# Reading a minibinder interface on a Naegleria EF-hand protein

A methionine, flexible and nonpolar, sits among the phenylalanines and leucines of a site bordered by acidic side chains. It belongs to our target, an EF-hand domain-containing protein from Naegleria.

Target sequence: MSDLTETEFREAFSLHDNNSGVIPHDKLNTVMRLLGLAPSDNELRELISILDPSSSGNISLNNFVNEMRNRFSKTTQNQNIDEYMESFRLFDRDQDGFISTEELKHIMTTLGEKLSDHEVEDLLKEADPQRKGQIHYESFIRMCLQN

Starting minibinder, 77 residues: EEEEEEEEEELEKMEKKIEEYAKNGNPKKIIRLFFLLIFFFLAKLALSANNGGSRRFYRRLFRRVLRRFRRFLRRRR

Every structure and outcome here is computed, and none rests on a binding experiment.

That methionine is the target's Met108. The binder lays its second helix across it and the surrounding hydrophobic residues, while its third helix follows the target from Gly112 to Leu123 and its first passes the target's Glu83 and Tyr84. Mutations are always in the binder, and each mutant is compared with the template, the best design up to that point.

## I31M and N50D

What happens when I31M lengthens a side chain on helix 2 and N50D adds a charge to a loop?

Prediction: Modelled affinity stays about level, and the template is kept. Ile31 rests against the target's Leu123 and Glu126, and methionine keeps both partners while also reaching Asp122. Binder position 50 has no lasting contact as either asparagine or aspartate.

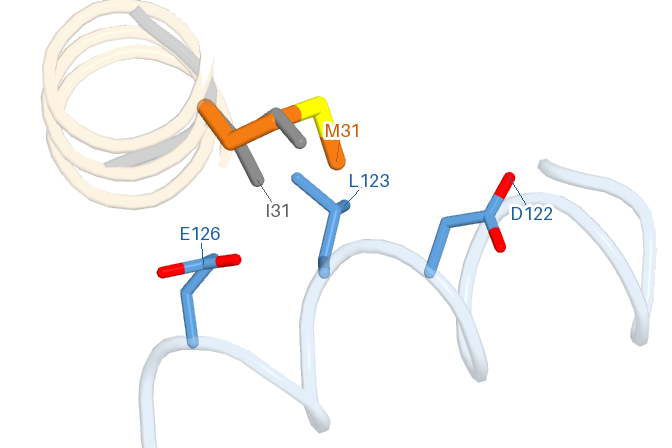
I31M, with the old side chain in gray, the new in orange, and target residues Asp122, Leu123 and Glu126 in blue. In every panel, a dashed line is a polar contact in that particular model; only those that persist from model to model count as bonds in the text.

## E10Q, K13M, K29I and R70K

How does the binder respond when E10Q, K13M and K29I remove charges and R70K exchanges one base for another?

Prediction: The modelled interaction gets much weaker. Arg70 forms a salt bridge with the target's Glu119 and a hydrogen bond to its Lys114 backbone, whereas lysine only leans on Glu119. Binder positions 10 and 29 also lose hydrogen bonds, to the target's Tyr84 and Asn147 backbone respectively. These polar losses may well add up.

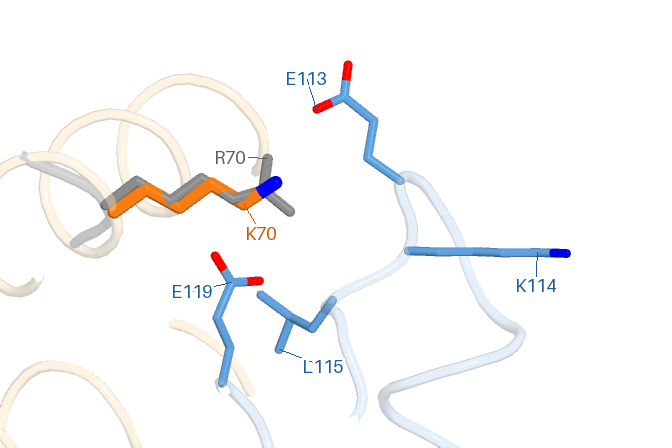
R70K beside target residues Lys114 and Glu119.

## K17L, L42H, F69N and R70N

What follows from K17L, L42H, F69N and R70N, spread over all three helices?

Prediction: Computed affinity decreases sharply, and the binder cannot be placed reliably. In the template, Leu42 touches the target's Met108 and Leu111, Phe69 covers its Leu123, and Arg70 pairs with its Glu119. The replacements probably sacrifice both nonpolar packing and a charge pair.

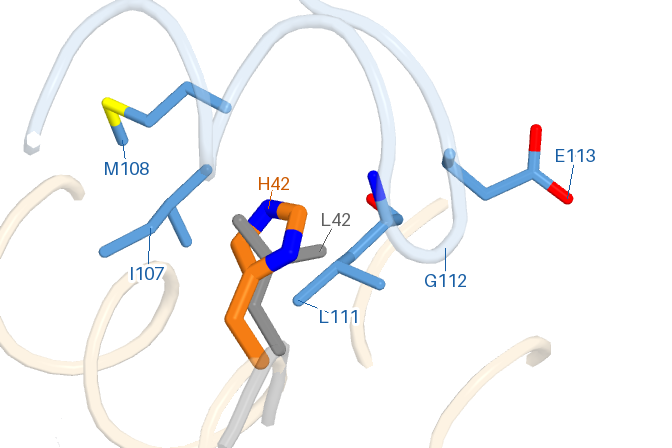
L42H near target residues Met108 and Leu111.

## K13Q and R32E

Does it matter if K13Q neutralizes one charge and R32E reverses another?

Prediction: The pair is predicted to destabilize the complex greatly, leaving no trustworthy binding geometry. Lys13 only grazes the target, but Arg32 makes a salt bridge with the target's Glu126 and lies along its Met143 and Cys144. A glutamate here would plausibly repel that acidic partner.

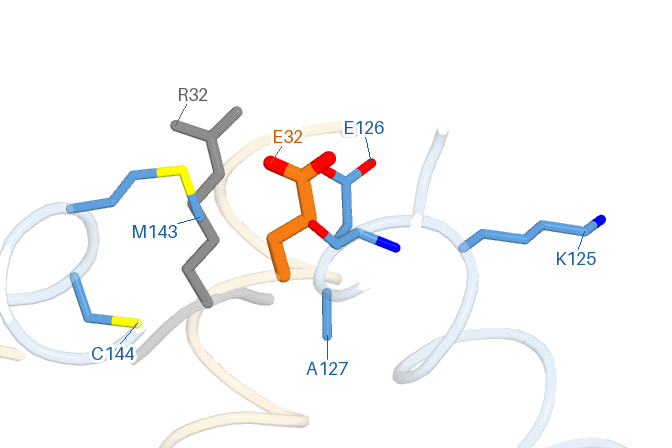
R32E, laid onto the earlier design's pose, with target residues Glu126, Met143 and Cys144.

## F35L and F40Y

What if F35L removes one aromatic ring and F40Y adds a hydroxyl to another?

Prediction: The modelled interaction hardly changes, so the template stands. Leu35 meets the same target residues as Phe35, namely Met108, Leu123, Ala127 and Phe140, suggesting that a ring is optional there. Tyr40 stays against the target's Glu83 and Tyr84 and adds Ser87.

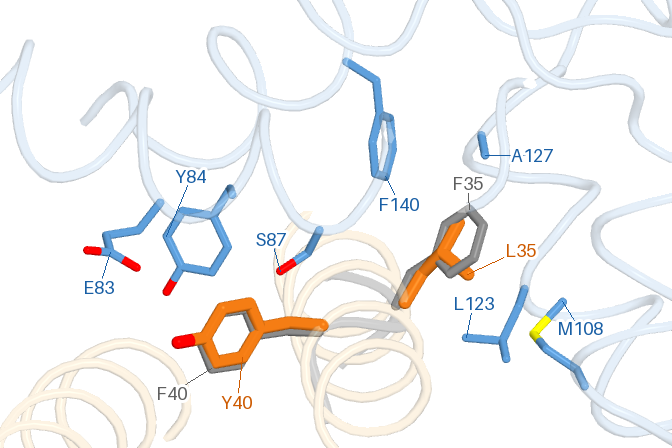
F35L and F40Y with target residues Glu83, Tyr84, Met108 and Phe140.

## K13R, L47T, R70F and L73N

Where do K13R, L47T, R70F and L73N take the design?

Prediction: Expected affinity decreases by a wide margin. Phe70 touches the target's Leu115 and Glu119 but cannot supply arginine's salt bridge or hydrogen bond. Asn73 merely brushes the target's Asp122, where leucine lay against both Glu119 and Asp122. Thr47 still reaches the target's Leu90, so helix 3 seems the likelier source of the loss.

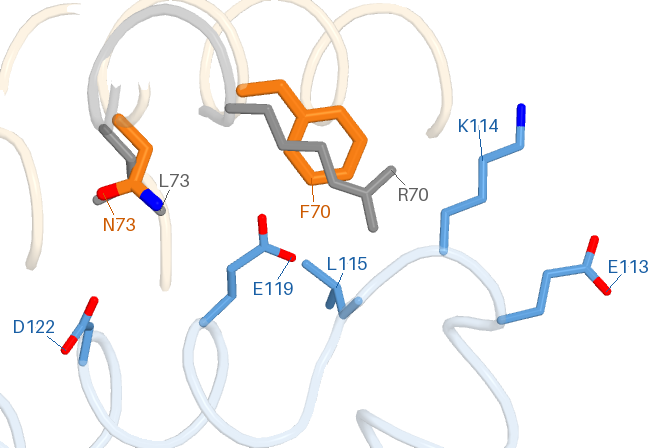
R70F and L73N opposite target residues Leu115, Glu119 and Asp122.

## E9K and F39V

What comes of reversing a charge with E9K and shrinking a central side chain with F39V?

Prediction: The modelled interaction gets stronger, and this mutant becomes the template. Val39 keeps the target's Ser87, Phe88 and Phe91 but gives up Leu104, Ile107 and Met108. Meanwhile, the binder's Phe35 gains the target's Leu104, and its Arg32 and Leu36 gain the target's Phe140. A smaller residue may let the helix settle more closely. Position 9 has no persistent contact, although its new positive charge could suit this acidic target.

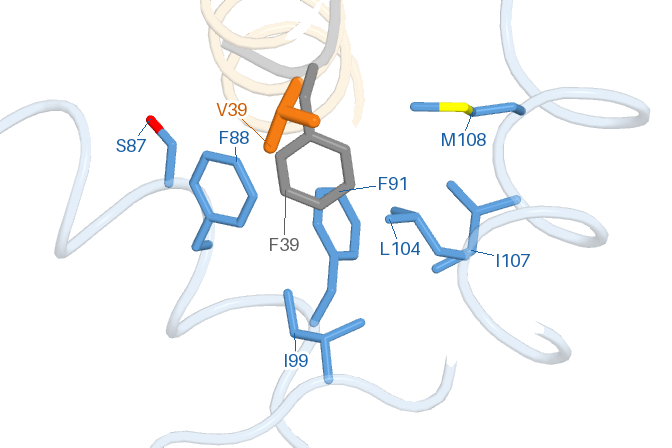
F39V among target residues Phe88, Phe91, Leu104 and Met108.

## F35Y and F69I

How do two phenylalanine replacements, F35Y and F69I, play out?

Prediction: Modelled affinity decreases steeply, with no dependable placement of the binder. Phe35 is now enclosed by nonpolar target residues including Leu104, Met108, Leu124 and Ile135, where a hydroxyl might be buried without a partner. Ile69 may also cover the target's Glu119 and Leu123 less well than the ring does.

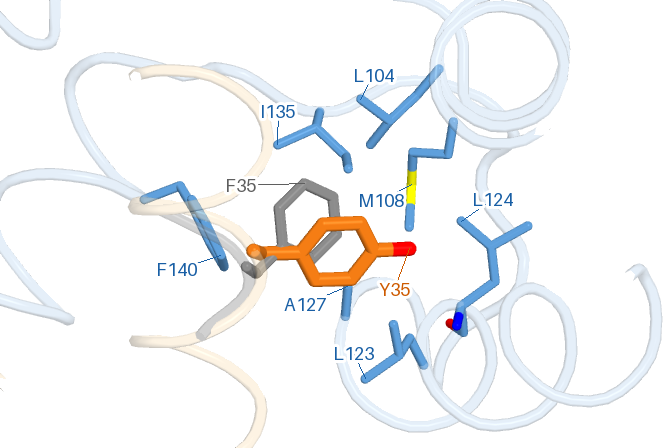
F35Y with target residues Leu104, Met108, Leu124 and Ile135.

## K13D and L73R

What is the effect of an acid from K13D and a base from L73R?

Prediction: Computed affinity is essentially unchanged, and the template stays. Leu73 touches the target's Asp122, while arginine forms salt bridges with both Glu119 and Asp122. Asp13 stays clear of the target, and the binder's Ile38 loses the target's Leu115. Exposed charge pairs often yield little, because water already solvates both partners.

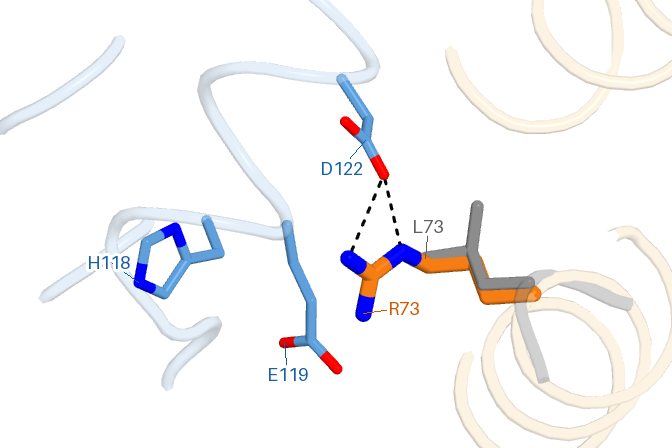
L73R beside target residues His118, Glu119 and Asp122.

## R32K and A43D

What happens when R32K conserves a charge and A43D introduces one?

Prediction: The modelled interaction becomes far weaker, and the binding geometry is uncertain. Ala43 fits against the target's Ser87 and Phe91, where aspartate would probably be crowded and poorly hydrated. Lysine may also fail to reproduce Arg32's contacts with the target's Glu126, Phe140 and Met143.

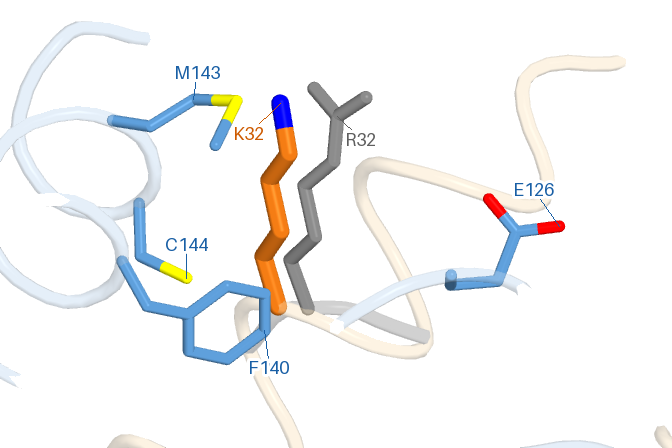
R32K near target residues Glu126, Phe140 and Met143.

## I38H, A43V, R63M and L73K

How does the complex fare with I38H, A43V, R63M and L73K?

Prediction: These mutations are expected to destabilize it severely, and no convincing arrangement emerges. Histidine brings polarity to where Ile38 meets the target's Leu115 and Leu123. Valine adds bulk beside the target's Phe91, and methionine cannot keep Arg63's salt bridge to the target's Glu113. Any of these could contribute.

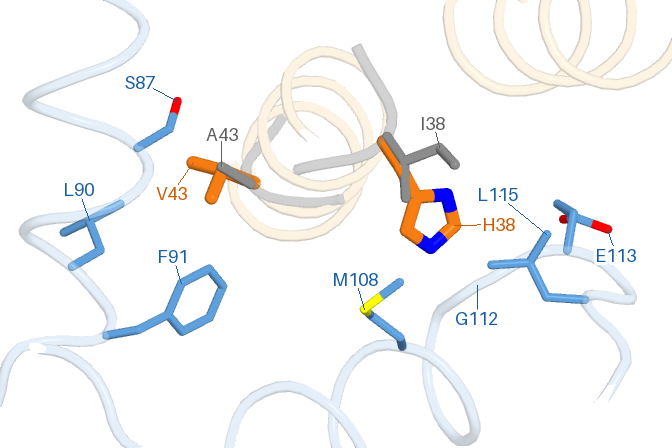
A43V and I38H with target residues Ser87, Phe91, Met108 and Leu115.

## I31M, F35L, F40Y and L73R

What do I31M, F35L, F40Y and L73R, all seen in earlier mutants, do together?

Prediction: Computed affinity increases, and all four enter the template. Met31 extends to the target's Asp122, with which Arg73 now forms a salt bridge, and Tyr40 donates a hydrogen bond to the target's Glu83. Leu35 fills less of its pocket than phenylalanine but retains the target's Met108, Leu123 and Phe140. The binder's Arg32 loses its salt bridge. Small gains may be accumulating, and none can be singled out.

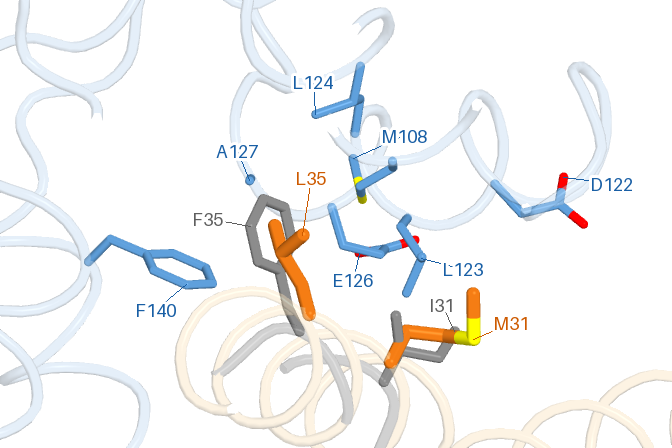
F35L and I31M against target residues Met108, Asp122, Leu123 and Phe140.

## R32H, L37K, L45M and R63L

What results when R32H and R63L replace arginines, and L37K and L45M replace leucines?

Prediction: The modelled interaction weakens drastically, and the binder shifts position. Residue 32 leaves the target's Phe140 and Met143 and only skims its Phe91. Residue 63 trades a salt bridge with the target's Glu113 for contact with the target's Glu8. With the whole binder displaced, cause and consequence are hard to separate.

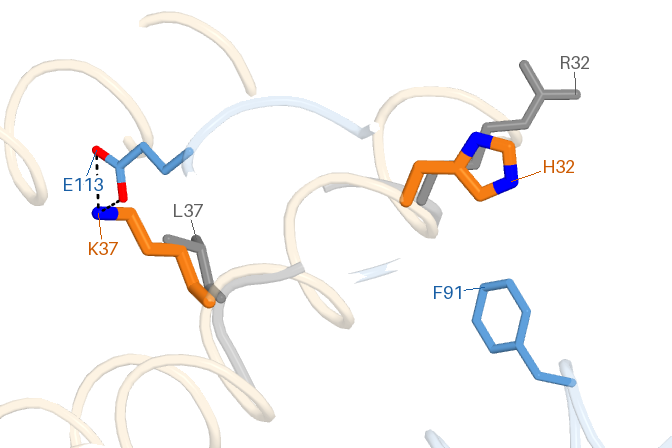
R32H and L37K, with the old binder laid onto the new pose, and target residues Phe91 and Glu113.

## I38F and L42Y

What do the aromatic rings of I38F and L42Y bring to helix 2?

Prediction: Expected affinity holds roughly steady, and neither mutation is kept. Phe38 adds the target's Leu115 to isoleucine's partners. Tyr42 keeps leucine's contacts, reaches the target's Phe91, Ile107 and Leu115, and hydrogen bonds to the backbone of its Met108 and Glu113. The contacts do not explain why this brings no gain.

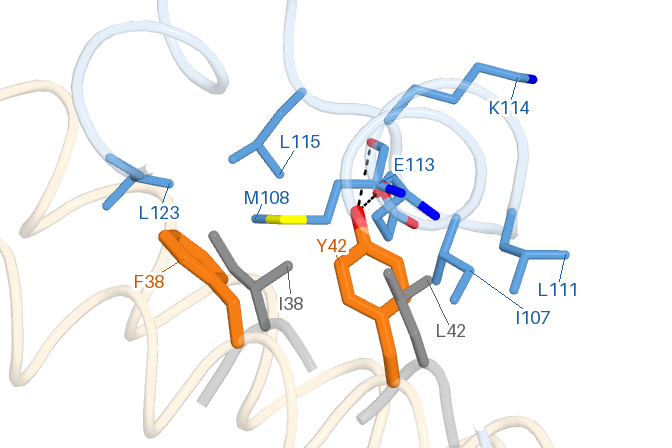
L42Y and I38F among target residues Ile107, Met108, Glu113 and Leu115.

## A22E and Y40F

What changes if A22E adds an acid while Y40F restores the original ring?

Prediction: The complex is predicted to be about as stable as before, so the template remains. Phe40 loses the hydrogen bond to the target's Glu83 but still lies against Glu83 and Tyr84, implying that the hydroxyl matters little. Binder position 22 stays out of the interface.

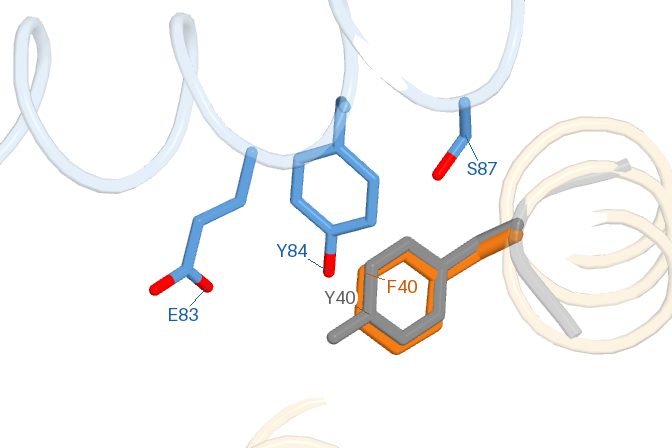
Y40F beside target residues Glu83, Tyr84 and Ser87.

## K29M and A46E

How does helix 2 perform when K29M removes a base and A46E adds an acid?

Prediction: The pair is predicted to stabilize the complex, and both mutations join the template. Lys29 scarcely reaches the target's Asn147, whereas methionine settles on its Met143. Ala46 just brushes the target's Leu90, whereas glutamate extends to its Phe91 and Leu111, presumably through the nonpolar part of the side chain. Either added contact could account for the gain.

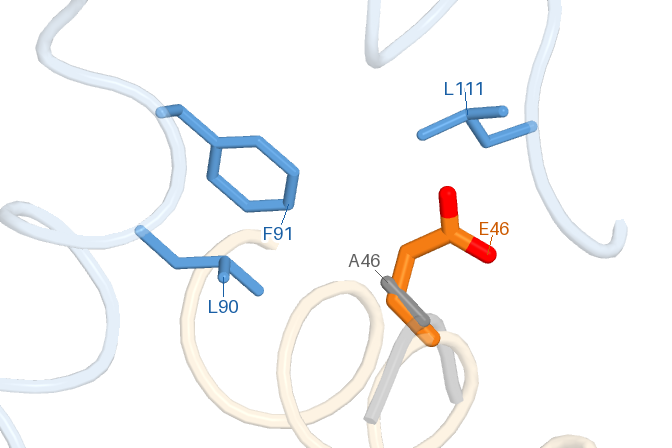
A46E with target residues Leu90, Phe91 and Leu111.

## E6T and F62H

What do E6T on helix 1 and F62H on helix 3 do?

Prediction: Modelled affinity barely moves, and the template is unchanged. Like phenylalanine, His62 lies over the target's Gly112 and Glu113, and it adds a hydrogen bond to the latter's backbone. Either flat ring appears adequate. Binder position 6 makes no sustained contact before or after.

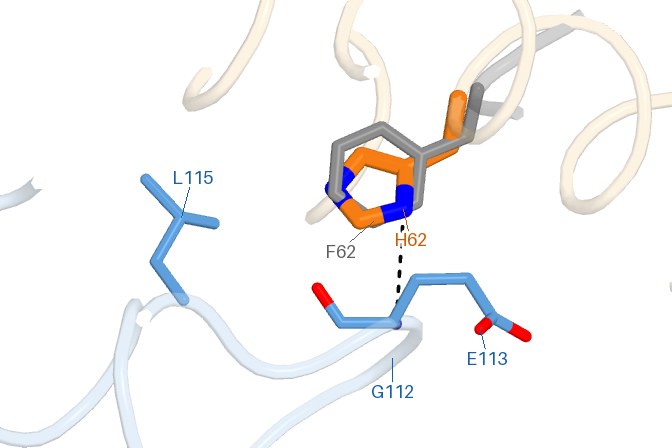
F62H near target residues Gly112, Glu113 and Leu115.

## L42K and F69L

What follows when L42K introduces a charge and F69L removes a ring?

Prediction: Computed affinity decreases greatly, and the binder finds no well-defined position. Leu42 sits among the target's Phe91, Met108 and Leu111, probably a costly place to bury lysine's charge. Trimming Phe69, which covers the target's Glu119 and Leu123, may add to the penalty.

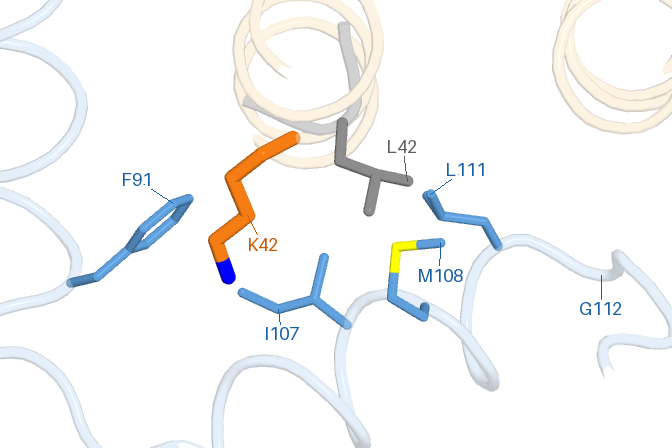
L42K among target residues Phe91, Met108 and Leu111.

## F34V and L35Q

How do the neighbouring mutations F34V and L35Q affect binding?

Prediction: The modelled interaction gets far weaker, without a credible bound arrangement. Phe34 has only glancing contact with the target's Leu123, while Leu35 nestles against its Met108, Leu123 and Phe140. A polar amide in that pocket is the likelier cause, though Phe34 might also support the binder's own fold.

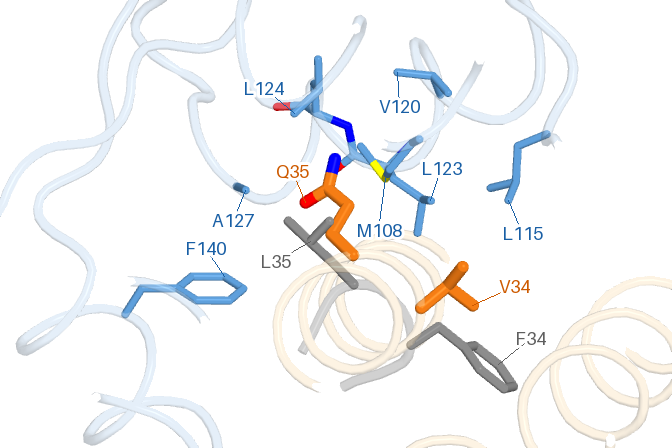
L35Q and F34V, laid onto the earlier design's pose, with target residues Met108, Leu123 and Phe140.

## The resulting design and the target's preferences

The best design is the template formed by K29M and A46E, which also carries E9K, I31M, F35L, F39V, F40Y and L73R. Its predicted affinity is far above that of the start, and its interface is modelled with confidence.

Final sequence: EEEEEEEEKELEKMEKKIEEYAKNGNPKMIMRLFLLLIVYFLAKLELSANNGGSRRFYRRLFRRVLRRFRRFRRRRR

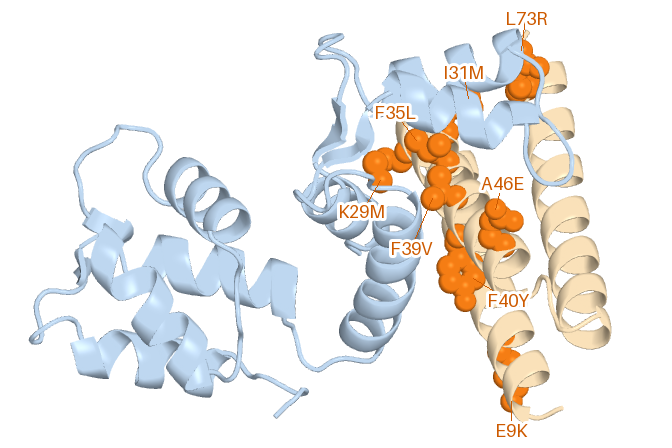
The whole final complex, with the target in pale blue, the binder in pale orange and side chains that differ from the start as orange spheres.

The predictions favor a nonpolar face on binder helix 2, with positions 35, 36, 38, 39, 42 and 43 covering the target's Phe88, Phe91, Met108, Leu123 and Phe140. Fit appears to count for more than bulk. Leucine or phenylalanine serves at 35, valine at 39 and alanine at 43, while 38 and 42 accept aromatic rings without benefit. Around this core, the favored design has methionines at 29 and 31, an aromatic ring at 40 and glutamate at 46.

Along the target's acidic border, the predictions favor keeping binder arginines at 32, 63 and 70, facing Glu126, Glu113 and Glu119 respectively. The binder's Phe69 and Arg73 complete that edge.

They argue against polar groups at binder position 35, histidine at 38, histidine or lysine at 42, larger residues at 43, and replacing Arg32, Arg63, Phe69 or Arg70. Every mutant carries several mutations, so each of these preferences is an inference from combined changes.